# Side-chain changes in a minibinder against a putative transcriptional regulator

The target is a putative DNA-binding transcriptional regulator from Enterobacteriaceae, or possibly one domain of it.

Target sequence: MGWQTRMLELRDKQLIGTNHYHQIRSTLFMMMEWDAEIRERIGVLNYIQQRTGISRSVIAEVLSALRKREYIQMNKGKLVSVTRLPDDY

Starting binder: SRRRFEEFLREIRAIVEAAARGEEPSVDDFRRIFARYGVRSDEALTHALALVPPGDQRVLSAIVKAFSA

Here is the predicted structure of the unmutated complex.
Amino acid sequence: MGWQTRMLELRDKQLIGTNHYHQIRSTLFMMMEWDAEIRERIGVLNYIQQRTGISRSVIAEVLSALRKREYIQMNKGKLVSVTRLPDDY
Amino acid sequence: SRRRFEEFLREIRAIVEAAARGEEPSVDDFRRIFARYGVRSDEALTHALALVPPGDQRVLSAIVKAFSA
């Protein structure tokens, strides 16, 4: 329950647009296509920020929401795995 | 400095663009650029990787290998 509610809260506060979530989602999928050696060197938050231009605080909130639902796993700021990413919220 | 960092990124972009035209990316070319500008931070590495189309794994790998040397 918490994931969709949190994303709707962020939208209601005008902290994220629908396009922002889809940009973050797309970037996470692309990163999972890489060899692990590449993923292990890159901070997920920093890479998404450089690719998308979305603010660090918005990205951090989206990543936190995804982690709480176990849609993604992260270790020391690096992307470990993606179980699934919802199409919408 | 900001000017030197912008020059660093411009040199990286030139190799990335050459690779898009079909030239093979060279780990040594990236390594020379990292050495020339004294690039050693993960933040700078992330900026460089963000210039690469995310599907170009050969270029991404070359940059990572050059940085890790």

All structures and binding effects here are computational predictions that only experiments could confirm.

## Q57→E

The first candidate, Q57→E in binder helix 4, was predicted to be damaging. Glutamine had rested against target W34 and hydrogen-bonded to the backbone of target D35, whereas glutamate only grazed target E33. Binder P54 also lost its backbone hydrogen bond to W34, although binder L45 gained contact with target I42. Glutamate lacks glutamine's hydrogen-bond donor and brings negative charge to an acidic patch, which probably explains the decline.

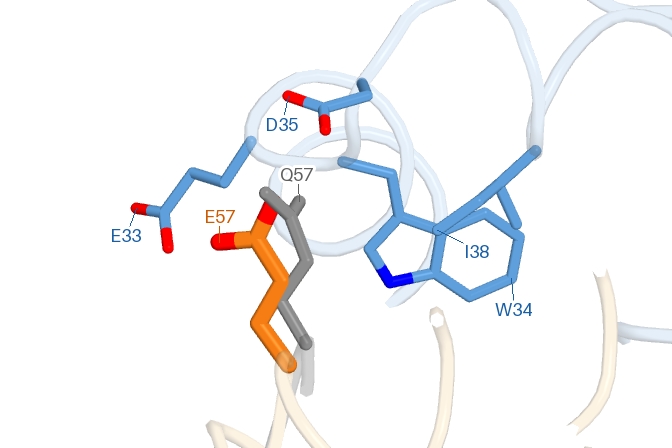
Q57→E beside target E33, W34, D35 and I38, with the old side chain gray, the new one orange and target residues blue. In every panel, a dashed line is a polar contact in that particular model; the text goes by what most predictions agree on, which may be fewer bonds.

## P54→E

Predicted binding was reduced by P54→E, in the loop between binder helices 3 and 4. Proline had nestled against target M30 and R51, with a backbone hydrogen bond to target W34. Glutamate lost that bond and hardly reached either side chain, forming no salt bridge with R51. Proline's rigid ring may have held the loop in a shape that fitted.

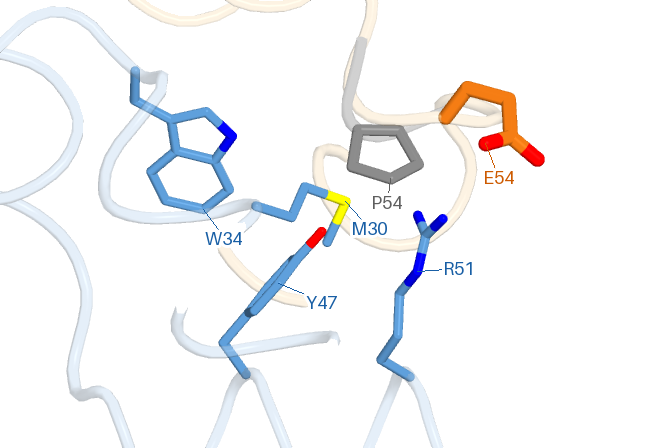
P54→E with target M30, W34, Y47 and R51.

## V64→I and S68→D

Together, V64→I and S68→D in binder helix 4 were expected to enhance affinity. Isoleucine kept valine's contact with target I38, and its extra carbon extended its reach to target R41. Serine had only brushed R41, but aspartate formed a salt bridge with it. Both changes made chemical sense, though neither was tested alone. This candidate became the working design.

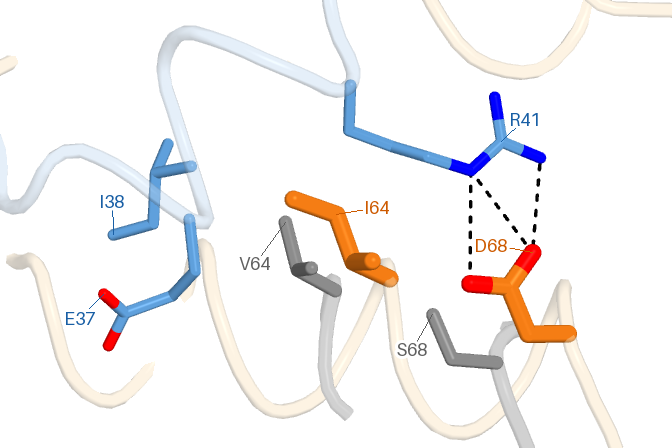
V64→I and S68→D with target E37, I38 and R41.

## F67→W

With F67→W, near the end of binder helix 4, the predicted effect was negative. Phenylalanine made only marginal contact with target R41 in the working design, and the larger ring did no better. Meanwhile, the salt bridge between binder D42 and R41 disappeared, suggesting that tryptophan disturbed the arrangement around the arginine.

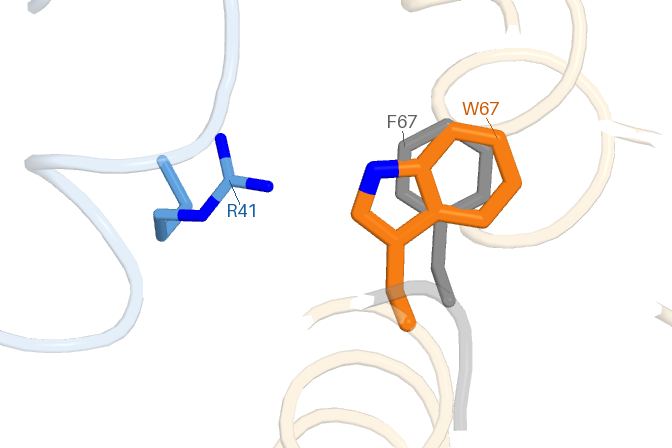
F67→W with target R41.

## A50→R and F67→Y

The candidate combining A50→R in binder helix 3 with F67→Y scored far below the working design. Alanine had sat against target Q50 and R51. Arginine still touched Q50 and made backbone hydrogen bonds with both, but tyrosine had no lasting target contact. Binder D42 lost its bridge to target R41, and binder T46 separated from target Y47. Those losses may have outweighed the new bonds, though either change could have caused them.

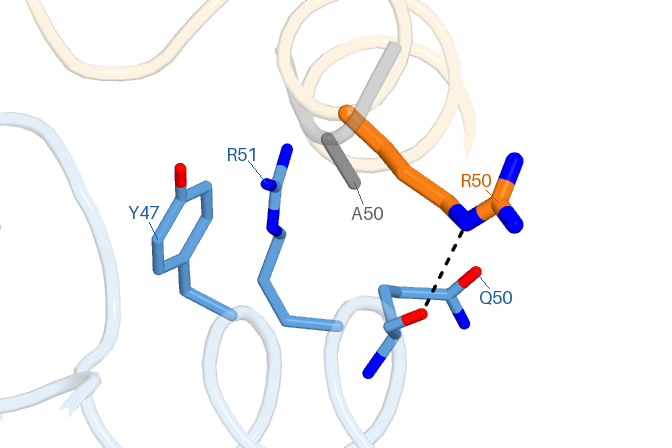
A50→R with target Y47, Q50 and R51.

## Q57→E alongside I64 and D68

Q57→E, now applied to the updated working design, was expected to reduce affinity sharply. Here glutamine had hydrogen-bonded to the backbones of target E33 and D35 while lying against target W34 and I38. Glutamate preserved the packing but lost the bonds and put its charge close to that of D35. The bridge from binder D42 to target R41 also broke. Matching glutamine's shape was apparently not enough.

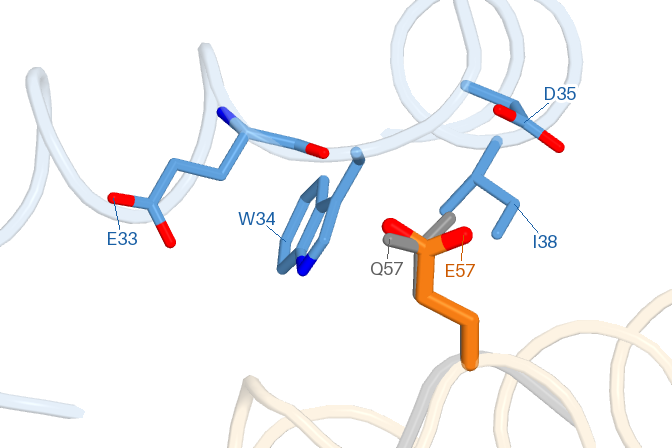
Q57→E with target E33, W34, D35 and I38.

## Q57→F and L60→F

Introducing Q57→F and L60→F into binder helix 4 was predicted to be very damaging. F60 touched target W34 and I38 as leucine had, but F57, unable to make glutamine's hydrogen bonds, merely skimmed target E33.

The interface also shifted. Binder L45 and T46 met target I42, and binder A50 gained a backbone hydrogen bond to target R51, while binder P54 lost its bond to W34 and binder I64 left target R41. Losing glutamine was a plausible cause, but crowding by F60 could have contributed.

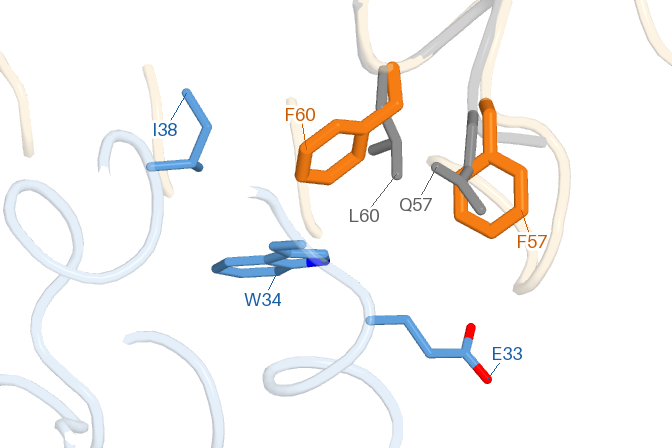
Q57→F and L60→F with target E33, W34 and I38, the old binder overlaid on the new pose.

## T46→Y and A50→H

T46→Y and A50→H, both in binder helix 3, were predicted to be tolerated, leaving binding about the same. Tyrosine kept threonine's contacts with target N46 and Y47, reached target I42 and hydrogen-bonded to the backbone of target G43. Histidine gave up alanine's contact with target Q50, stayed against target R51 and hydrogen-bonded to Y47 and R51. The added bonds brought no clear gain, perhaps because polar groups must shed water to form them. The pair was not kept.

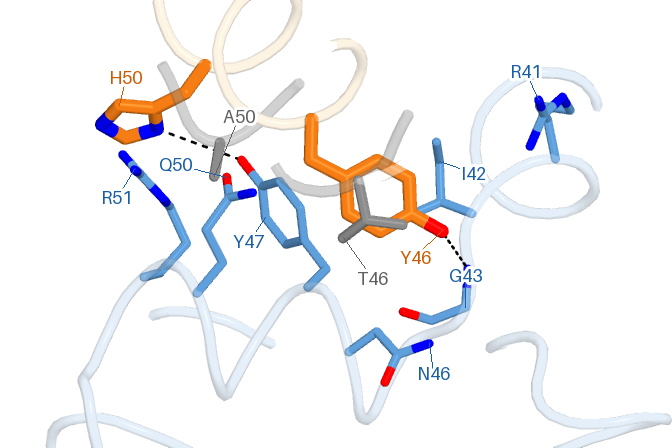
T46→Y and A50→H with target R41, I42, G43, N46, Y47, Q50 and R51.

## L45→K and I64→R

Predicted binding was greatly reduced by L45→K in binder helix 3 together with I64→R in helix 4. Leucine had lightly touched target R41, and isoleucine had lain against target I38 and R41. The candidate could not be placed reliably on the target, so its contacts were unknown. Replacing hydrophobic side chains with positive ones near an arginine could have caused both repulsion and poorer packing.

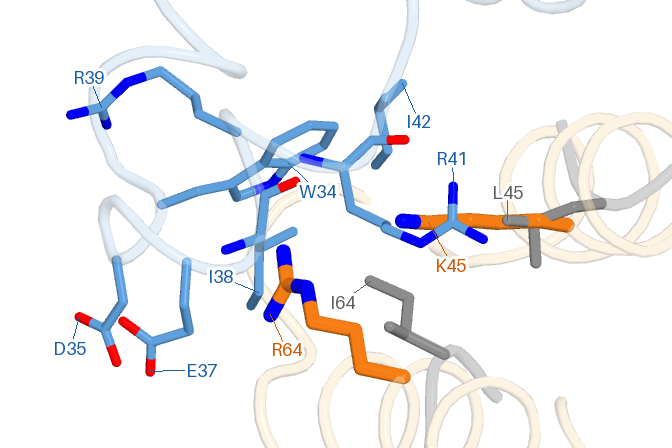
L45→K and I64→R overlaid on the earlier design's pose, with target W34, D35, E37, I38, R39, R41 and I42.

## L45→T and P54→R

Pairing L45→T with P54→R had a strongly negative predicted effect. Threonine lost leucine's slight contact with target R41. Arginine formed a salt bridge with target E33, but gave up proline's contacts with target M30, W34 and R51. Binder V52 gained a backbone hydrogen bond to R51, while binder D42 lost its bridge to R41. As with P54→E, removing proline may have spoiled the loop's fit, although T45 could share responsibility.

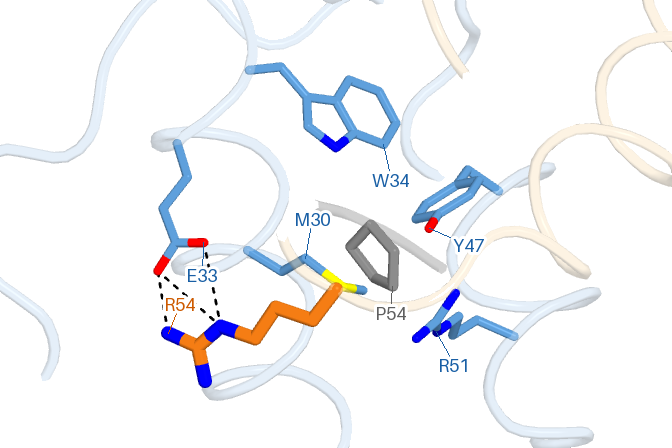
P54→R with target M30, E33, W34, Y47 and R51.

## Q57→Y

On its own, Q57→Y scored far below the working design. No trustworthy binding arrangement emerged, so tyrosine's contacts could not be read. Its bulky ring probably could not reproduce glutamine's combination of hydrogen bonds to the target E33 and D35 backbones and a close fit against target W34 and I38.

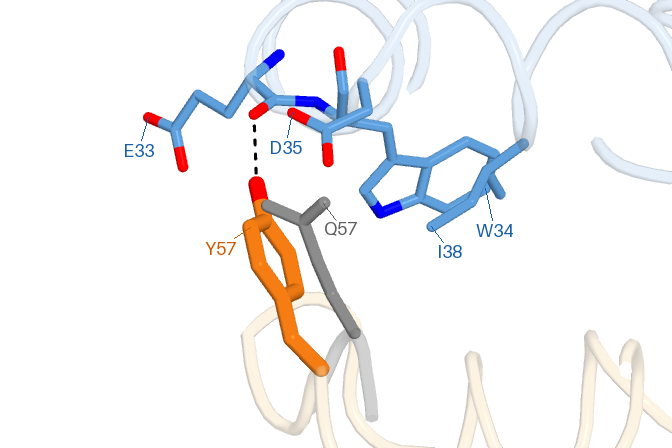
Q57→Y with target E33, W34, D35 and I38.

## H47→A

The change H47→A in binder helix 3 was predicted to be advantageous. Histidine had leaned on target Q50 and hydrogen-bonded to it, while alanine scarcely reached it. The contacts therefore did not explain the gain, though alanine's strong preference for helices may have helped. A47 was carried into the working design.

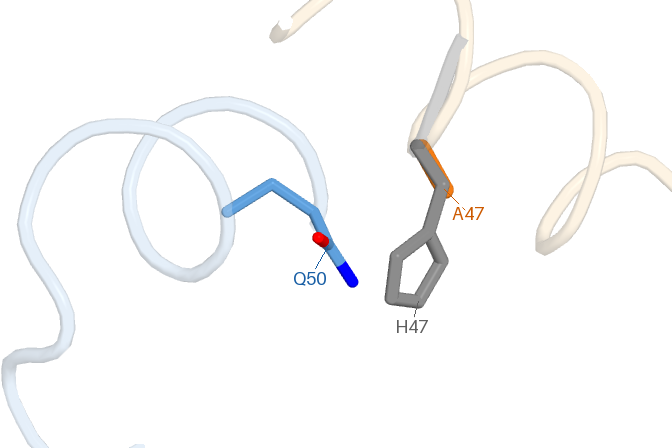
H47→A with target Q50.

## L49→V

Predicted binding was improved by L49→V, also in binder helix 3. Leucine had contacted target I42, and valine touched both I42 and target Y47. Binder L45 also settled against I42, and binder A50 against Y47. The shorter side chain seemingly let the whole helix seat more snugly. V49 joined the working design.

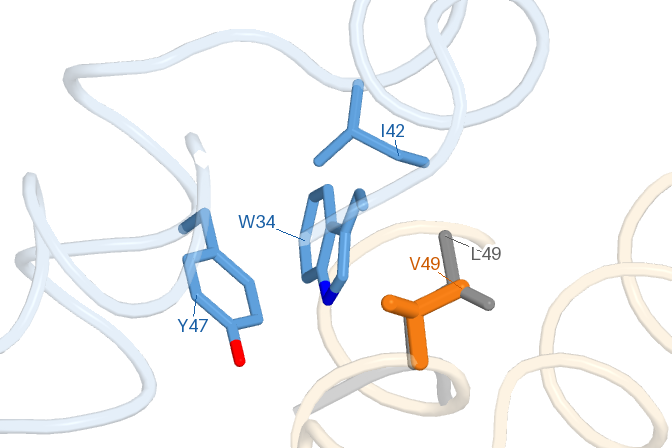
L49→V with target W34, I42 and Y47.

## V49→F

Enlarging the same position with V49→F was expected to reduce affinity. Phenylalanine kept valine's contacts and reached target W34 and I38, while binder T46 gained target I42. However, binder D42 and L45 lost their hold on target R41, and binder A50 parted from target Y47. The ring probably gained its own contacts by displacing its neighbours, so valine stayed.

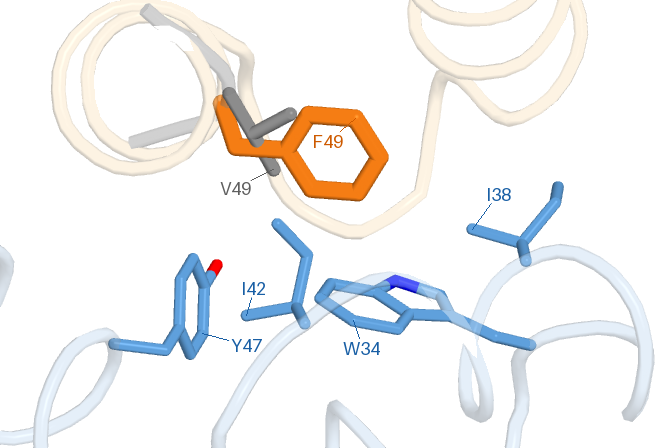
V49→F with target W34, I38, I42 and Y47.

## E7→A

With E7→A in binder helix 1, predicted binding was essentially unchanged. Neither glutamate nor alanine made sustained contact with the target, consistent with a position outside the interface. The change was not adopted.

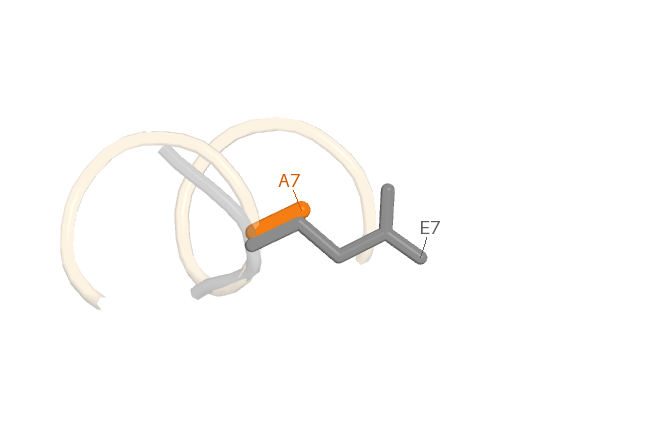
E7→A, with no target residue near enough to be drawn.

## A50→D and L60→N

A50→D in binder helix 3 and L60→N in helix 4 were together predicted to be severely damaging. Alanine had fitted against target Y47, Q50 and R51, and leucine against target W34 and I38. The modelled complex was too uncertain to reveal new contacts. Both replacements were polar and relatively poor helix formers, so lost hydrophobic packing or weakened helices could have been responsible.

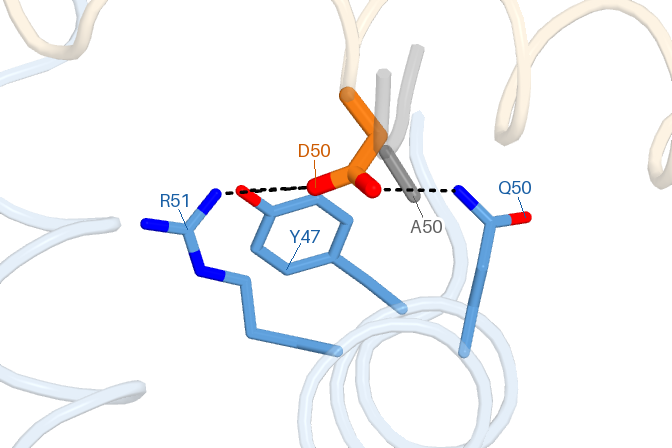
A50→D with target Y47, Q50 and R51.

## The final design

The best design carried H47→A, L49→V, V64→I and S68→D. It scored far above the starting binder, and its interface was predicted with confidence.

Final binder: SRRRFEEFLREIRAIVEAAARGEEPSVDDFRRIFARYGVRSDEALTAAVALVPPGDQRVLSAIIKAFDA

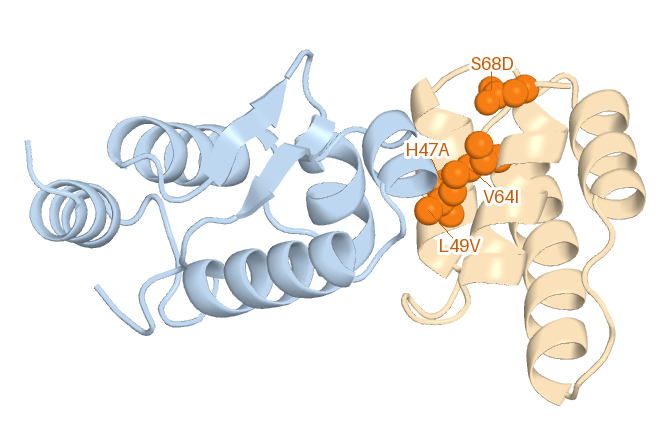
The whole final complex, with the target pale blue, the binder pale orange and side chains that differ from the start shown as orange spheres.

## What this target wants from a binder

The predictions favored modestly sized hydrophobic side chains over target W34, I38, I42 and Y47, supplied by binder L45, V49, L60 and I64. At binder position 49, valine outperformed both leucine and phenylalanine. Nearby, binder T46 and A50 covered target N46, Y47, Q50 and R51 between them, and tolerated a joint change to tyrosine and histidine. Alanine was preferred to histidine at binder position 47.

Around target R41, the favored arrangement paired acidic binder D42 and D68 with nonpolar L45, I64 and F67. The D42 salt bridge vanished in several lower-scoring candidates, making it worth checking after any change. At the target loop around W34, the predictions favored binder P54 for its fit and backbone hydrogen bond, and binder Q57 as a neutral donor to the target backbone.

The predictions argued against glutamate or tyrosine at binder position 57, glutamate at 54, phenylalanine at 49 and tryptophan at 67. Paired changes also cautioned, less conclusively, against positive charges at 45 and 64 and against making 60 polar. Overall, they favored a close fit that preserved neighbouring interactions over bulkier side chains that added contacts of their own.